An exposed β-strand beside a helix poses a mixed chemical problem: a binder must satisfy backbone hydrogen-bonding groups while covering aromatic and methionine side chains that lie among polar ones. The target here was such a site on a YolD-like family protein from Bacillus. All structures and binding effects were computed from predicted complexes, and none was measured.

Target sequence: MLPEHVARLNPIIDEQQAEEFEAAIAYAMSVNKPLIFSIYESGVVNQLKGFTQYINYEKKMLHIKELSDDIHFVLLDDIVGVSYD

Starting 80-residue minibinder: SPNVNIIVKDKSGDIHYINVPVDEDEELDEYIDFSGDESIEMEPFPPGIDASSPEAIKLAEKAKEKVLKLYEKAVAKANQ

Predicted starting complex, target first:
């Protein structure tokens, strides 16, 4: 494992947390409600509030549309928190 | 705002969950990555939502039409 890779790894979430996030995302999508996502990238956690418009489970990719209509492409592996507004 | 959720399964086994705006003025996310297979199967999500009322049936059919049009564009582009 490369030293830089280890130092820049996302916070570890376990399989149970990942399943809980996926269930929450699918549920919010089914009822057309926004979520607040905590996204870890390059050592920083940022929050993104938006509606999930698309999930590809094979590629682990989400498209999240903000209230401003900006669309963000987010990897499931980068999500470290999900909460309701 | 009426959005309908559609699950699409293509022949490669990819499963796509799509939140479809059914308003004619709203565009479906064109960045959806279909495999370009000649056939797909799609169903409203959650199961049975399209039978919950006459209005739900109409919205589900409109959402399916939008997804099909996007899929047909992907197939046509793949055949170029």
């Amino acid at each position: 494992m490369l030293p830089e890779h280890v130092a820049r790894l996302n916070p570890i979430i376990d399989e149970q947390q990942a399943e809980e996030f996926e269930a929450a995302i699918a549920y919010a999508m089914s009822v057309n409600k926004p979520l607040i996502f905590s996204i870890y990238e390059s050592g920083v956690v940022n929050q993104l509030k938006g509606f999930t418009q698309y999930i590809n489970y094979e590629k682990k990719m989400l498209h999240i549309k903000e209230l401003s209509d900006d669309i963000h492409f987010v990897l499931l592996d980068d999500i470290v928190g999900v909460s309701y507004d | 705002s009426p959005n309908v959720n559609i699950i699409v399964k293509d022949k490669s086994g990819d499963i796509h969950y799509i939140n479809v705006p059914v308003d004619e003025d709203e565009e479906l996310d064109e960045y959806i990555d279909f495999s370009g297979d000649e056939s797909i199967e799609m169903e409203p999500f959650p199961p049975g939502i399209d039978a919950s009322s006459p209005e739900a049936i109409k919205l589900a059919e409109k959402a399916k039409e939008k997804v099909l049009k996007l899929y047909e564009k992907a197939v046509a582009k793949a055949n170029q």

In the starting model, the binder's second strand paired with the target's strand, Tyr17 with target Ile55 and Asn19 with target Gln53. Binder His16, Ile18 and Ile32 gathered around target Tyr54. The binder's first strand met the end of the target helix near Met29, and a binder loop reached target His63 and Phe73. Every substitution below was made in the binder, and each design was compared with the current lead, initially this starting design.

The first design combined Asn19→Lys and Tyr31→Leu, and predicted binding was far weaker. No reliable complex emerged. Asn19 had hydrogen-bonded to target Asn32 from within the paired strand, and Tyr31 had rested against target Phe73. Losing either the short amide or the ring could have been responsible.

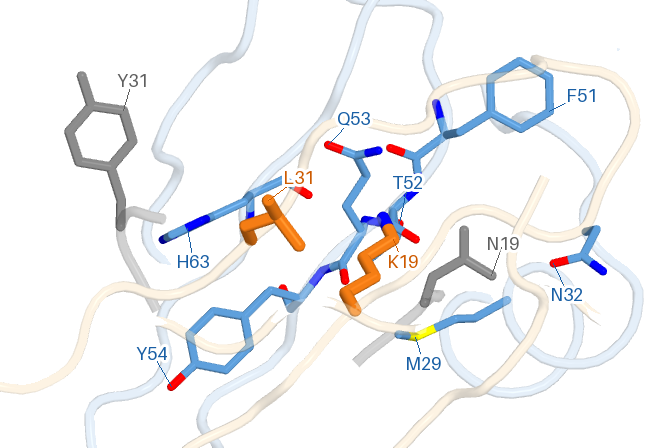
Asn19→Lys and Tyr31→Leu overlaid on the earlier pose near target Asn32, Gln53 and His63, with old side chains gray, new ones orange and target residues blue. Dashes in these pictures mark polar contacts in a single prediction; some don't hold up in repeat predictions, and the text doesn't count them.

With His16→Gln and Tyr17→His, predicted binding was improved, and this became the current lead. Gln16 preserved both the hydrogen bond and the side-chain contact with target Tyr54. His17 kept the strand pairing and touched target Met29, but gave up tyrosine's packing against target Ile55 and Tyr57. Binder Asn5 and Glu43 gained hydrogen bonds to target Ser30, while binder Phe45 left it. A smaller ring may have let the binder settle differently against the helix, though neither substitution was tested alone.

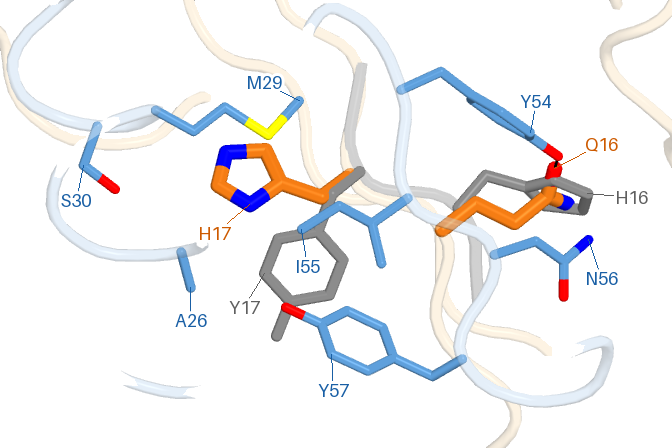
Tyr17→His and His16→Gln beside target Met29, Tyr54, Ile55 and Tyr57.

Ile18→Leu with Asn19→Ser brought a large predicted loss, and the model could not place the binder with confidence. Leucine retains the hydrophobic character that Ile18 offered target Tyr54, whereas serine is shorter than asparagine and may not reach target Asn32.

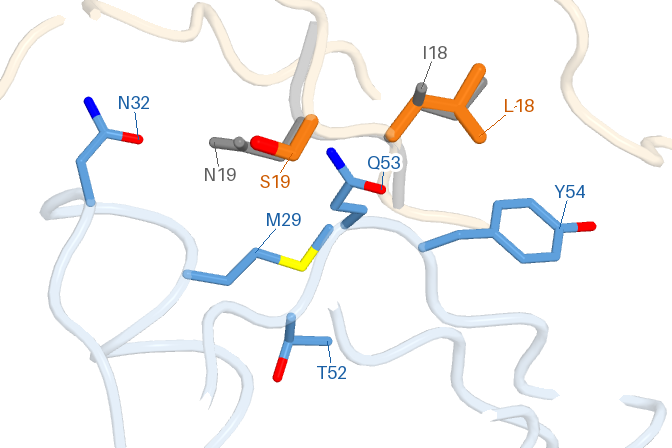
Asn19→Ser and Ile18→Leu superposed on the earlier pose, near target Asn32, Gln53 and Tyr54.

Asn3→His, Ile18→Leu and Pro44→Val together gave a predicted gain, and all three were carried forward. Asn3 had bonded to target Asn32 through its backbone; His3, in the first strand, both hydrogen-bonded to that residue and lay against it. Leu18 still met target Tyr54, and Val44, in the third strand, made no lasting contact. Binder His17 also reached target Ala26, although the two recent bonds to target Ser30 disappeared. The credit could not be divided, but the tolerance of Leu18 pointed to Ser19 as the previous design's problem.

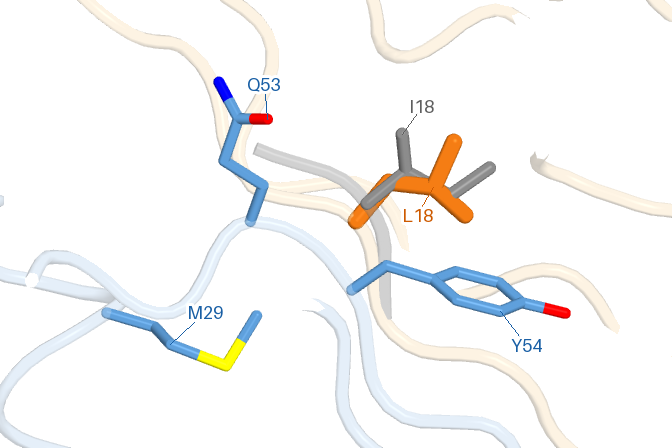
Ile18→Leu with target Met29, Gln53 and Tyr54.

Predicted binding was essentially unchanged by Ile15→Leu, Asp29→Glu and Asp33→Tyr, which were not kept. Leu15 held the backbone bond to target Tyr57 but lost the side-chain contact. In the loop, Glu29 reproduced aspartate's interactions with target His63 and Ile71, while Tyr33 gave up a salt bridge to target Lys59 and only grazed the surface. That bridge therefore seemed dispensable.

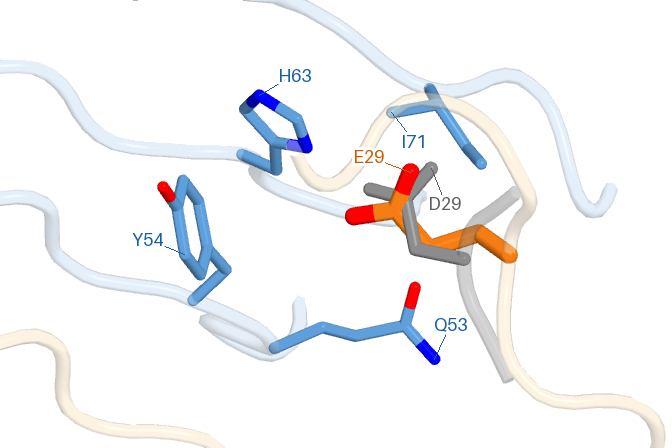
Asp29→Glu near target His63 and Ile71.

The design carrying Ile15→Thr, Asn19→Ser and Asp33→Gln was far less likely to bind, by the model. It had no dependable pose. It removed hydrophobic bulk beside target Tyr57 and the charge facing target Lys59, but suspicion again fell on Ser19, since asparagine there had touched target Met29, Asn32 and Gln53 at once.

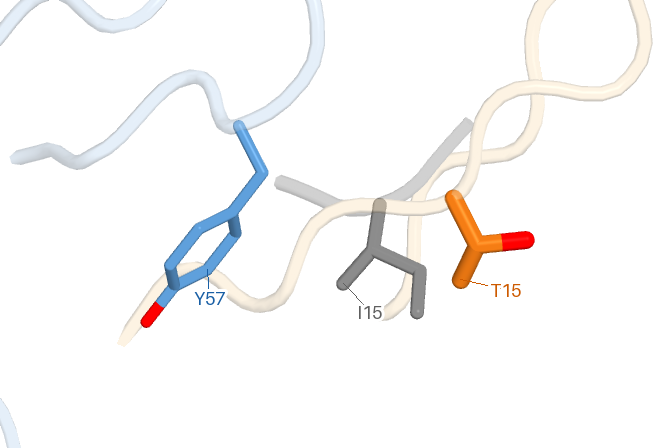
Ile15→Thr overlaid on the earlier pose beside target Tyr57.

Ala76→Glu left predicted binding about the same and was set aside. This position in the binder's helix made no persistent target contact with either side chain.

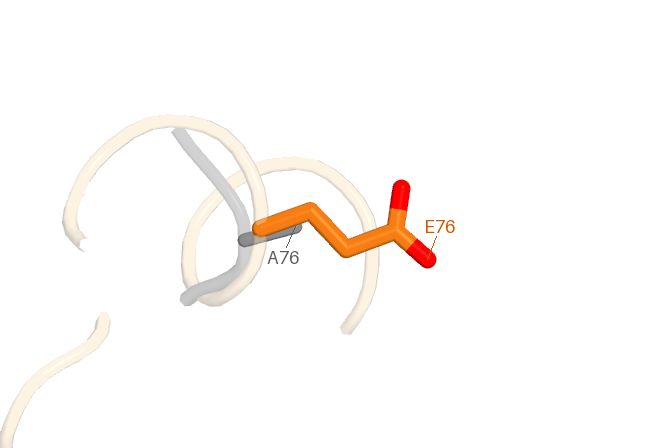
Ala76→Glu, with no target residue close enough to be drawn.

Gln16→Tyr, Leu18→Phe and Ile32→Leu also produced no clear predicted change, so the current lead stood. All three positions still touched target Tyr54. Tyr16 lost glutamine's hydrogen bond but extended to target Asn56, to which binder Asp33 now bonded. The surroundings of target Tyr54 apparently accepted larger rings without rewarding them.

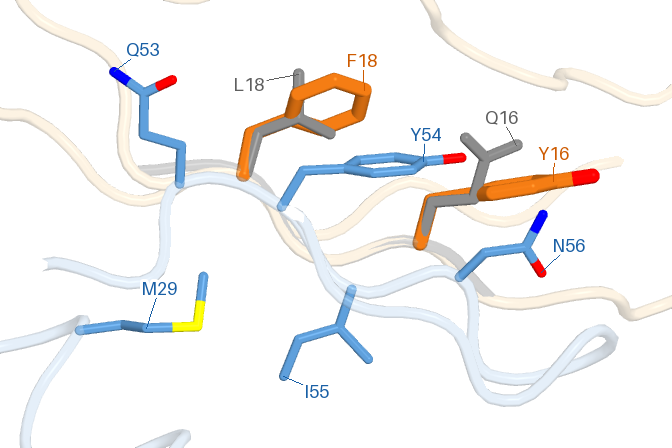
Gln16→Tyr and Leu18→Phe around target Tyr54 and Asn56.

Asn5→Gln and Asp14→Glu, each adding one methylene, were expected to reduce affinity sharply. Gln5 still bonded to the backbone of target Met29 and now touched target Ser30. Glu14, in the second strand, traded an unfavorable approach to target Glu58 for a hydrogen bond with target Asn56, while binder Asp33 lost its salt bridge. These contacts did not explain so large a loss.

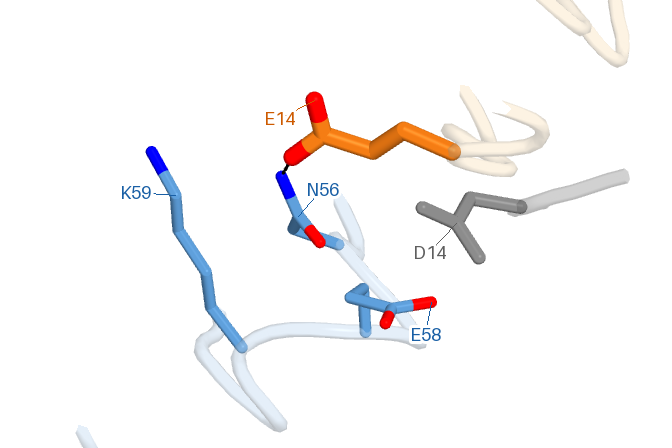
Asp14→Glu among target Asn56, Glu58 and Lys59.

Predicted binding was much reduced by Leu18→Tyr with Glu27→Asp. Tyr18 stayed against target Tyr54, and the shortened loop residue 27 lost only a glancing contact with target Lys65. More tellingly, binder Asp29 let go of target His63, and binder Tyr31 of target Phe73. Since phenylalanine had been tolerated at 18, either the added hydroxyl or the loop substitution may have displaced this part of the binder.

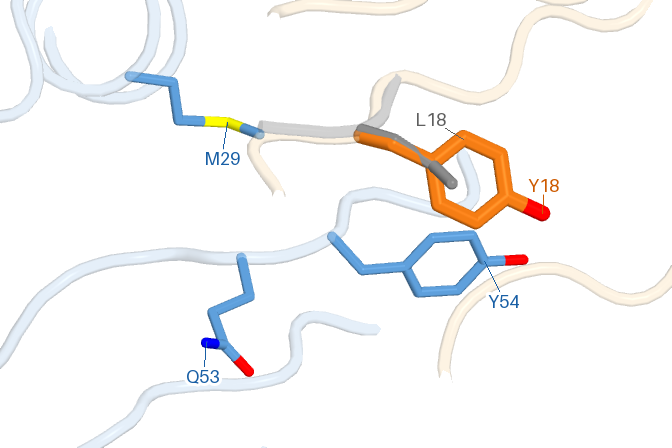
Leu18→Tyr beside target Met29, Gln53 and Tyr54.

Ile15→Met, Gln16→Val and Asn19→Ser caused a large predicted loss, leaving no trustworthy complex. Valine could not supply Gln16's hydrogen bond to target Tyr54, which confounded the reading, but Ser19 had now accompanied this result with three different sets of substitutions.

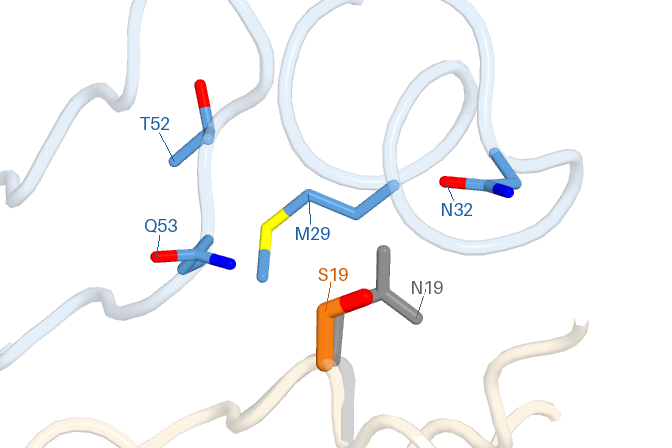
Asn19→Ser near target Met29, Asn32 and Gln53.

For Asn5→Ile with Asp33→Ala, predicted binding was much weaker. Ile5 touched target Met29 and Ser30 but could not hydrogen-bond to the backbone at the helix end. Ala33 lost contact altogether. Because the salt bridge from position 33 had been given up earlier at no evident cost, the missing amide at 5 was the likelier cause.

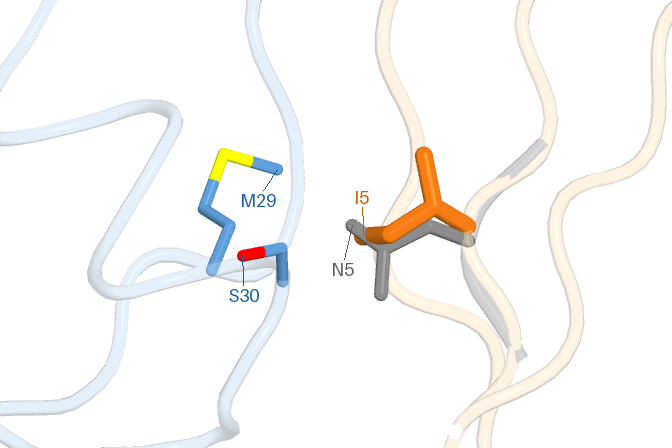
Asn5→Ile against target Met29 and Ser30.

His17→Met, Leu18→Tyr and Asp29→Leu made binding far less likely in the model, which found no convincing arrangement. The design removed the ring lying against target Ala26 and Met29, repeated the suspect Tyr18, and eliminated the carboxylate that bonded to target His63. Any of these could have contributed.

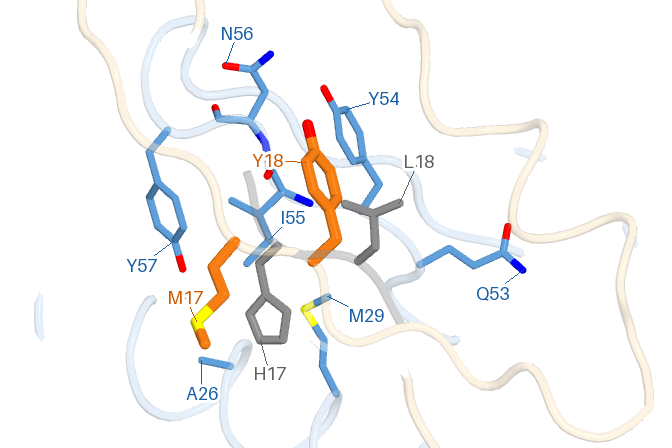
His17→Met and Leu18→Tyr superposed on the earlier pose, near target Ala26, Met29 and Tyr54.

Tyr31→Gln alone was expected to enhance affinity, and it became the current lead. Glutamine kept the loop's contact with target Phe73, so an aromatic partner was evidently unnecessary. Elsewhere, binder Asn5 added contact with target Met29 and regained its bond to the backbone of target Ser30, and binder Pro47 reached target Val31, while the Asp33 salt bridge lapsed. The slimmer side chain may have allowed a closer fit along the helix.

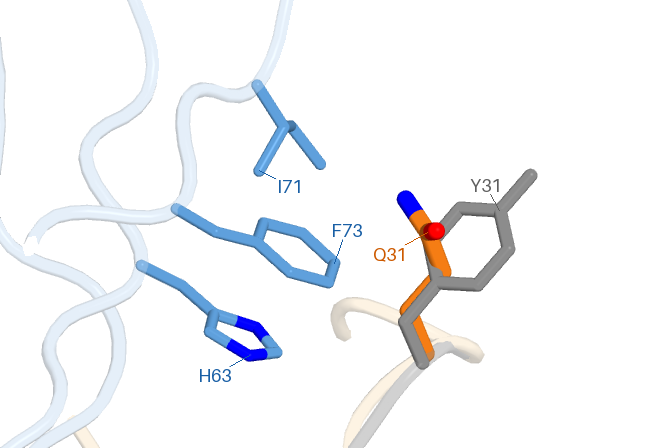
Tyr31→Gln near target His63, Ile71 and Phe73.

Gln16→Ser with Val22→Leu reduced predicted binding. Ser16 touched target Tyr54 but no longer hydrogen-bonded to it, and loop position 22 remained off the interface. Serine probably offered too little reach and surface, although an indirect effect of Leu22 could not be excluded.

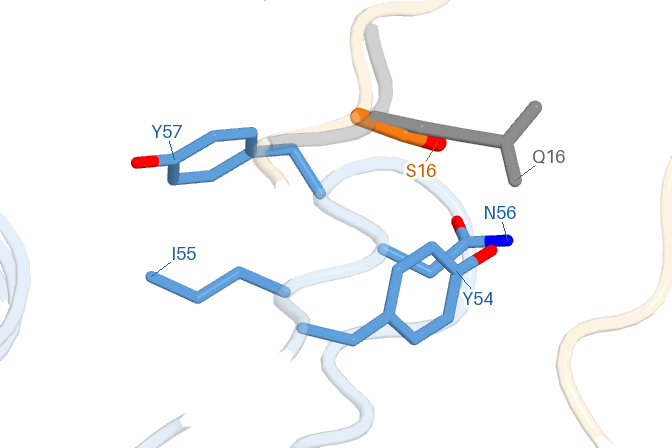
Gln16→Ser with target Tyr54 and Asn56.

A large predicted loss followed Ser1→Leu and His17→Phe. The N-terminal residue merely brushed target Asn32 in both forms. Phe17 added contacts with target Ile55 and Tyr57, much like the original tyrosine, but binder Asn19 lost its bond to target Asn32, bonding instead to the backbone of target Met29, and binder Asn5 lost its bond to target Ser30. The larger ring plausibly disturbed this polar network.

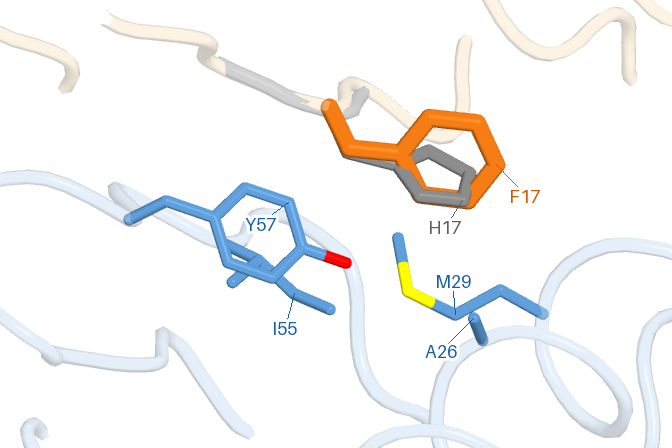
His17→Phe among target Ala26, Met29, Ile55 and Tyr57.

With Gln16→Ile alone, predicted binding was far weaker. Ile16 touched target Tyr54 and Asn56 without a hydrogen bond. Binder Asp14 gained a bond to target Asn56 and a salt bridge to target Lys59, yet binder Asn5 loosened its hold on the helix. Tyr16 had also lacked the hydrogen bond without an overall penalty, so isoleucine's β-branched shape may have mattered as well.

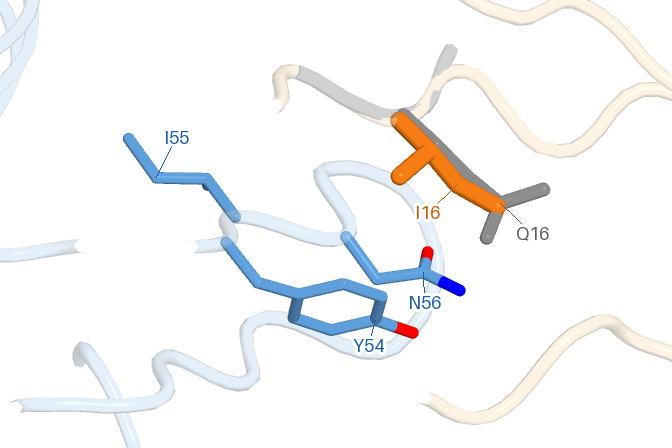
Gln16→Ile beside target Tyr54, Ile55 and Asn56.

Asn5→Phe, another single substitution, greatly reduced predicted binding. The ring lay against target Met29 and Ser30 but forfeited the hydrogen bonds to both backbones. Binder His17 shifted from target Ala26 toward target Tyr57, and binder Leu18 and Pro47 lost their contacts. Only asparagine had suited this position, suggesting that both its amide and its short length mattered.

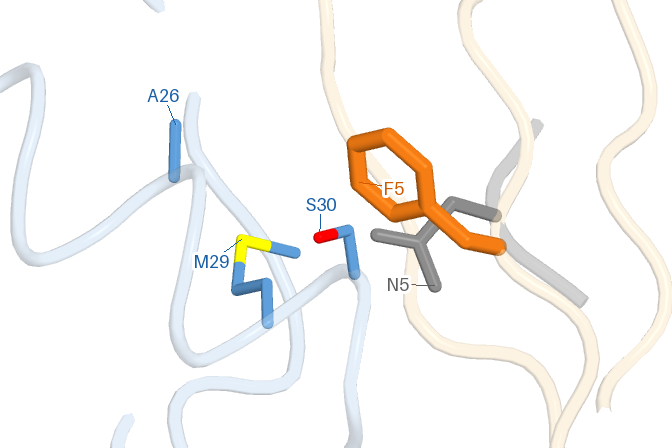
Asn5→Phe near target Ala26, Met29 and Ser30.

The best design overall was the one that introduced Gln31, carrying Asn3→His, His16→Gln, Tyr17→His, Ile18→Leu, Tyr31→Gln and Pro44→Val. Its modelled interface was confident, and its predicted binding was far stronger than at the start.

Final sequence: SPHVNIIVKDKSGDIQHLNVPVDEDEELDEQIDFSGDESIEMEVFPPGIDASSPEAIKLAEKAKEKVLKLYEKAVAKANQ

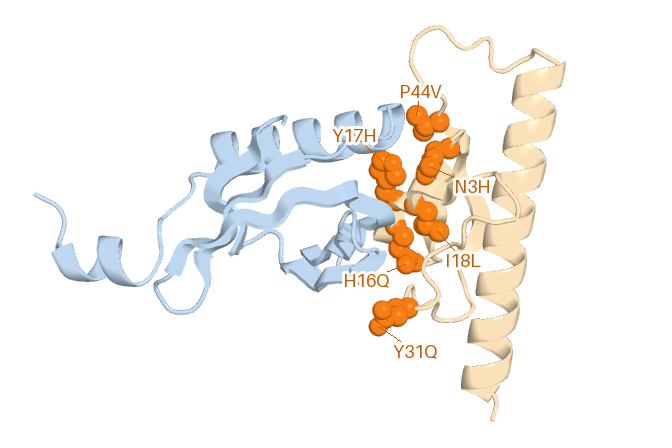
The whole final complex, with the target pale blue, the binder pale orange and side chains that differ from the start as orange spheres.

The predictions favor a binder that pairs its backbone at positions 15, 17 and 19 with target Tyr57, Ile55 and Gln53, and meets the end of the target helix with compact polar side chains. They favor Asn5 for the backbone of target Met29 and Ser30, and Asn19 for target Asn32, although position 19 was never varied alone. His3 and His17 each arrived in a combination with a predicted gain. Around target Tyr54, they favor glutamine at 16 and aliphatic residues at 18 and 32. In the binder loop, an acid at 29 suits target His63, and glutamine at 31 suits target Phe73 better than tyrosine, while a salt bridge from 33 appears optional.

The models argue against longer or hydrophobic residues at 5 and isoleucine at 16 and, with less certainty, against serine or lysine at 19, serine or valine at 16, phenylalanine at 17 and tyrosine at 18. Extra hydrophobic contact did not appear to compensate for weakening the hydrogen bonds at the helix end.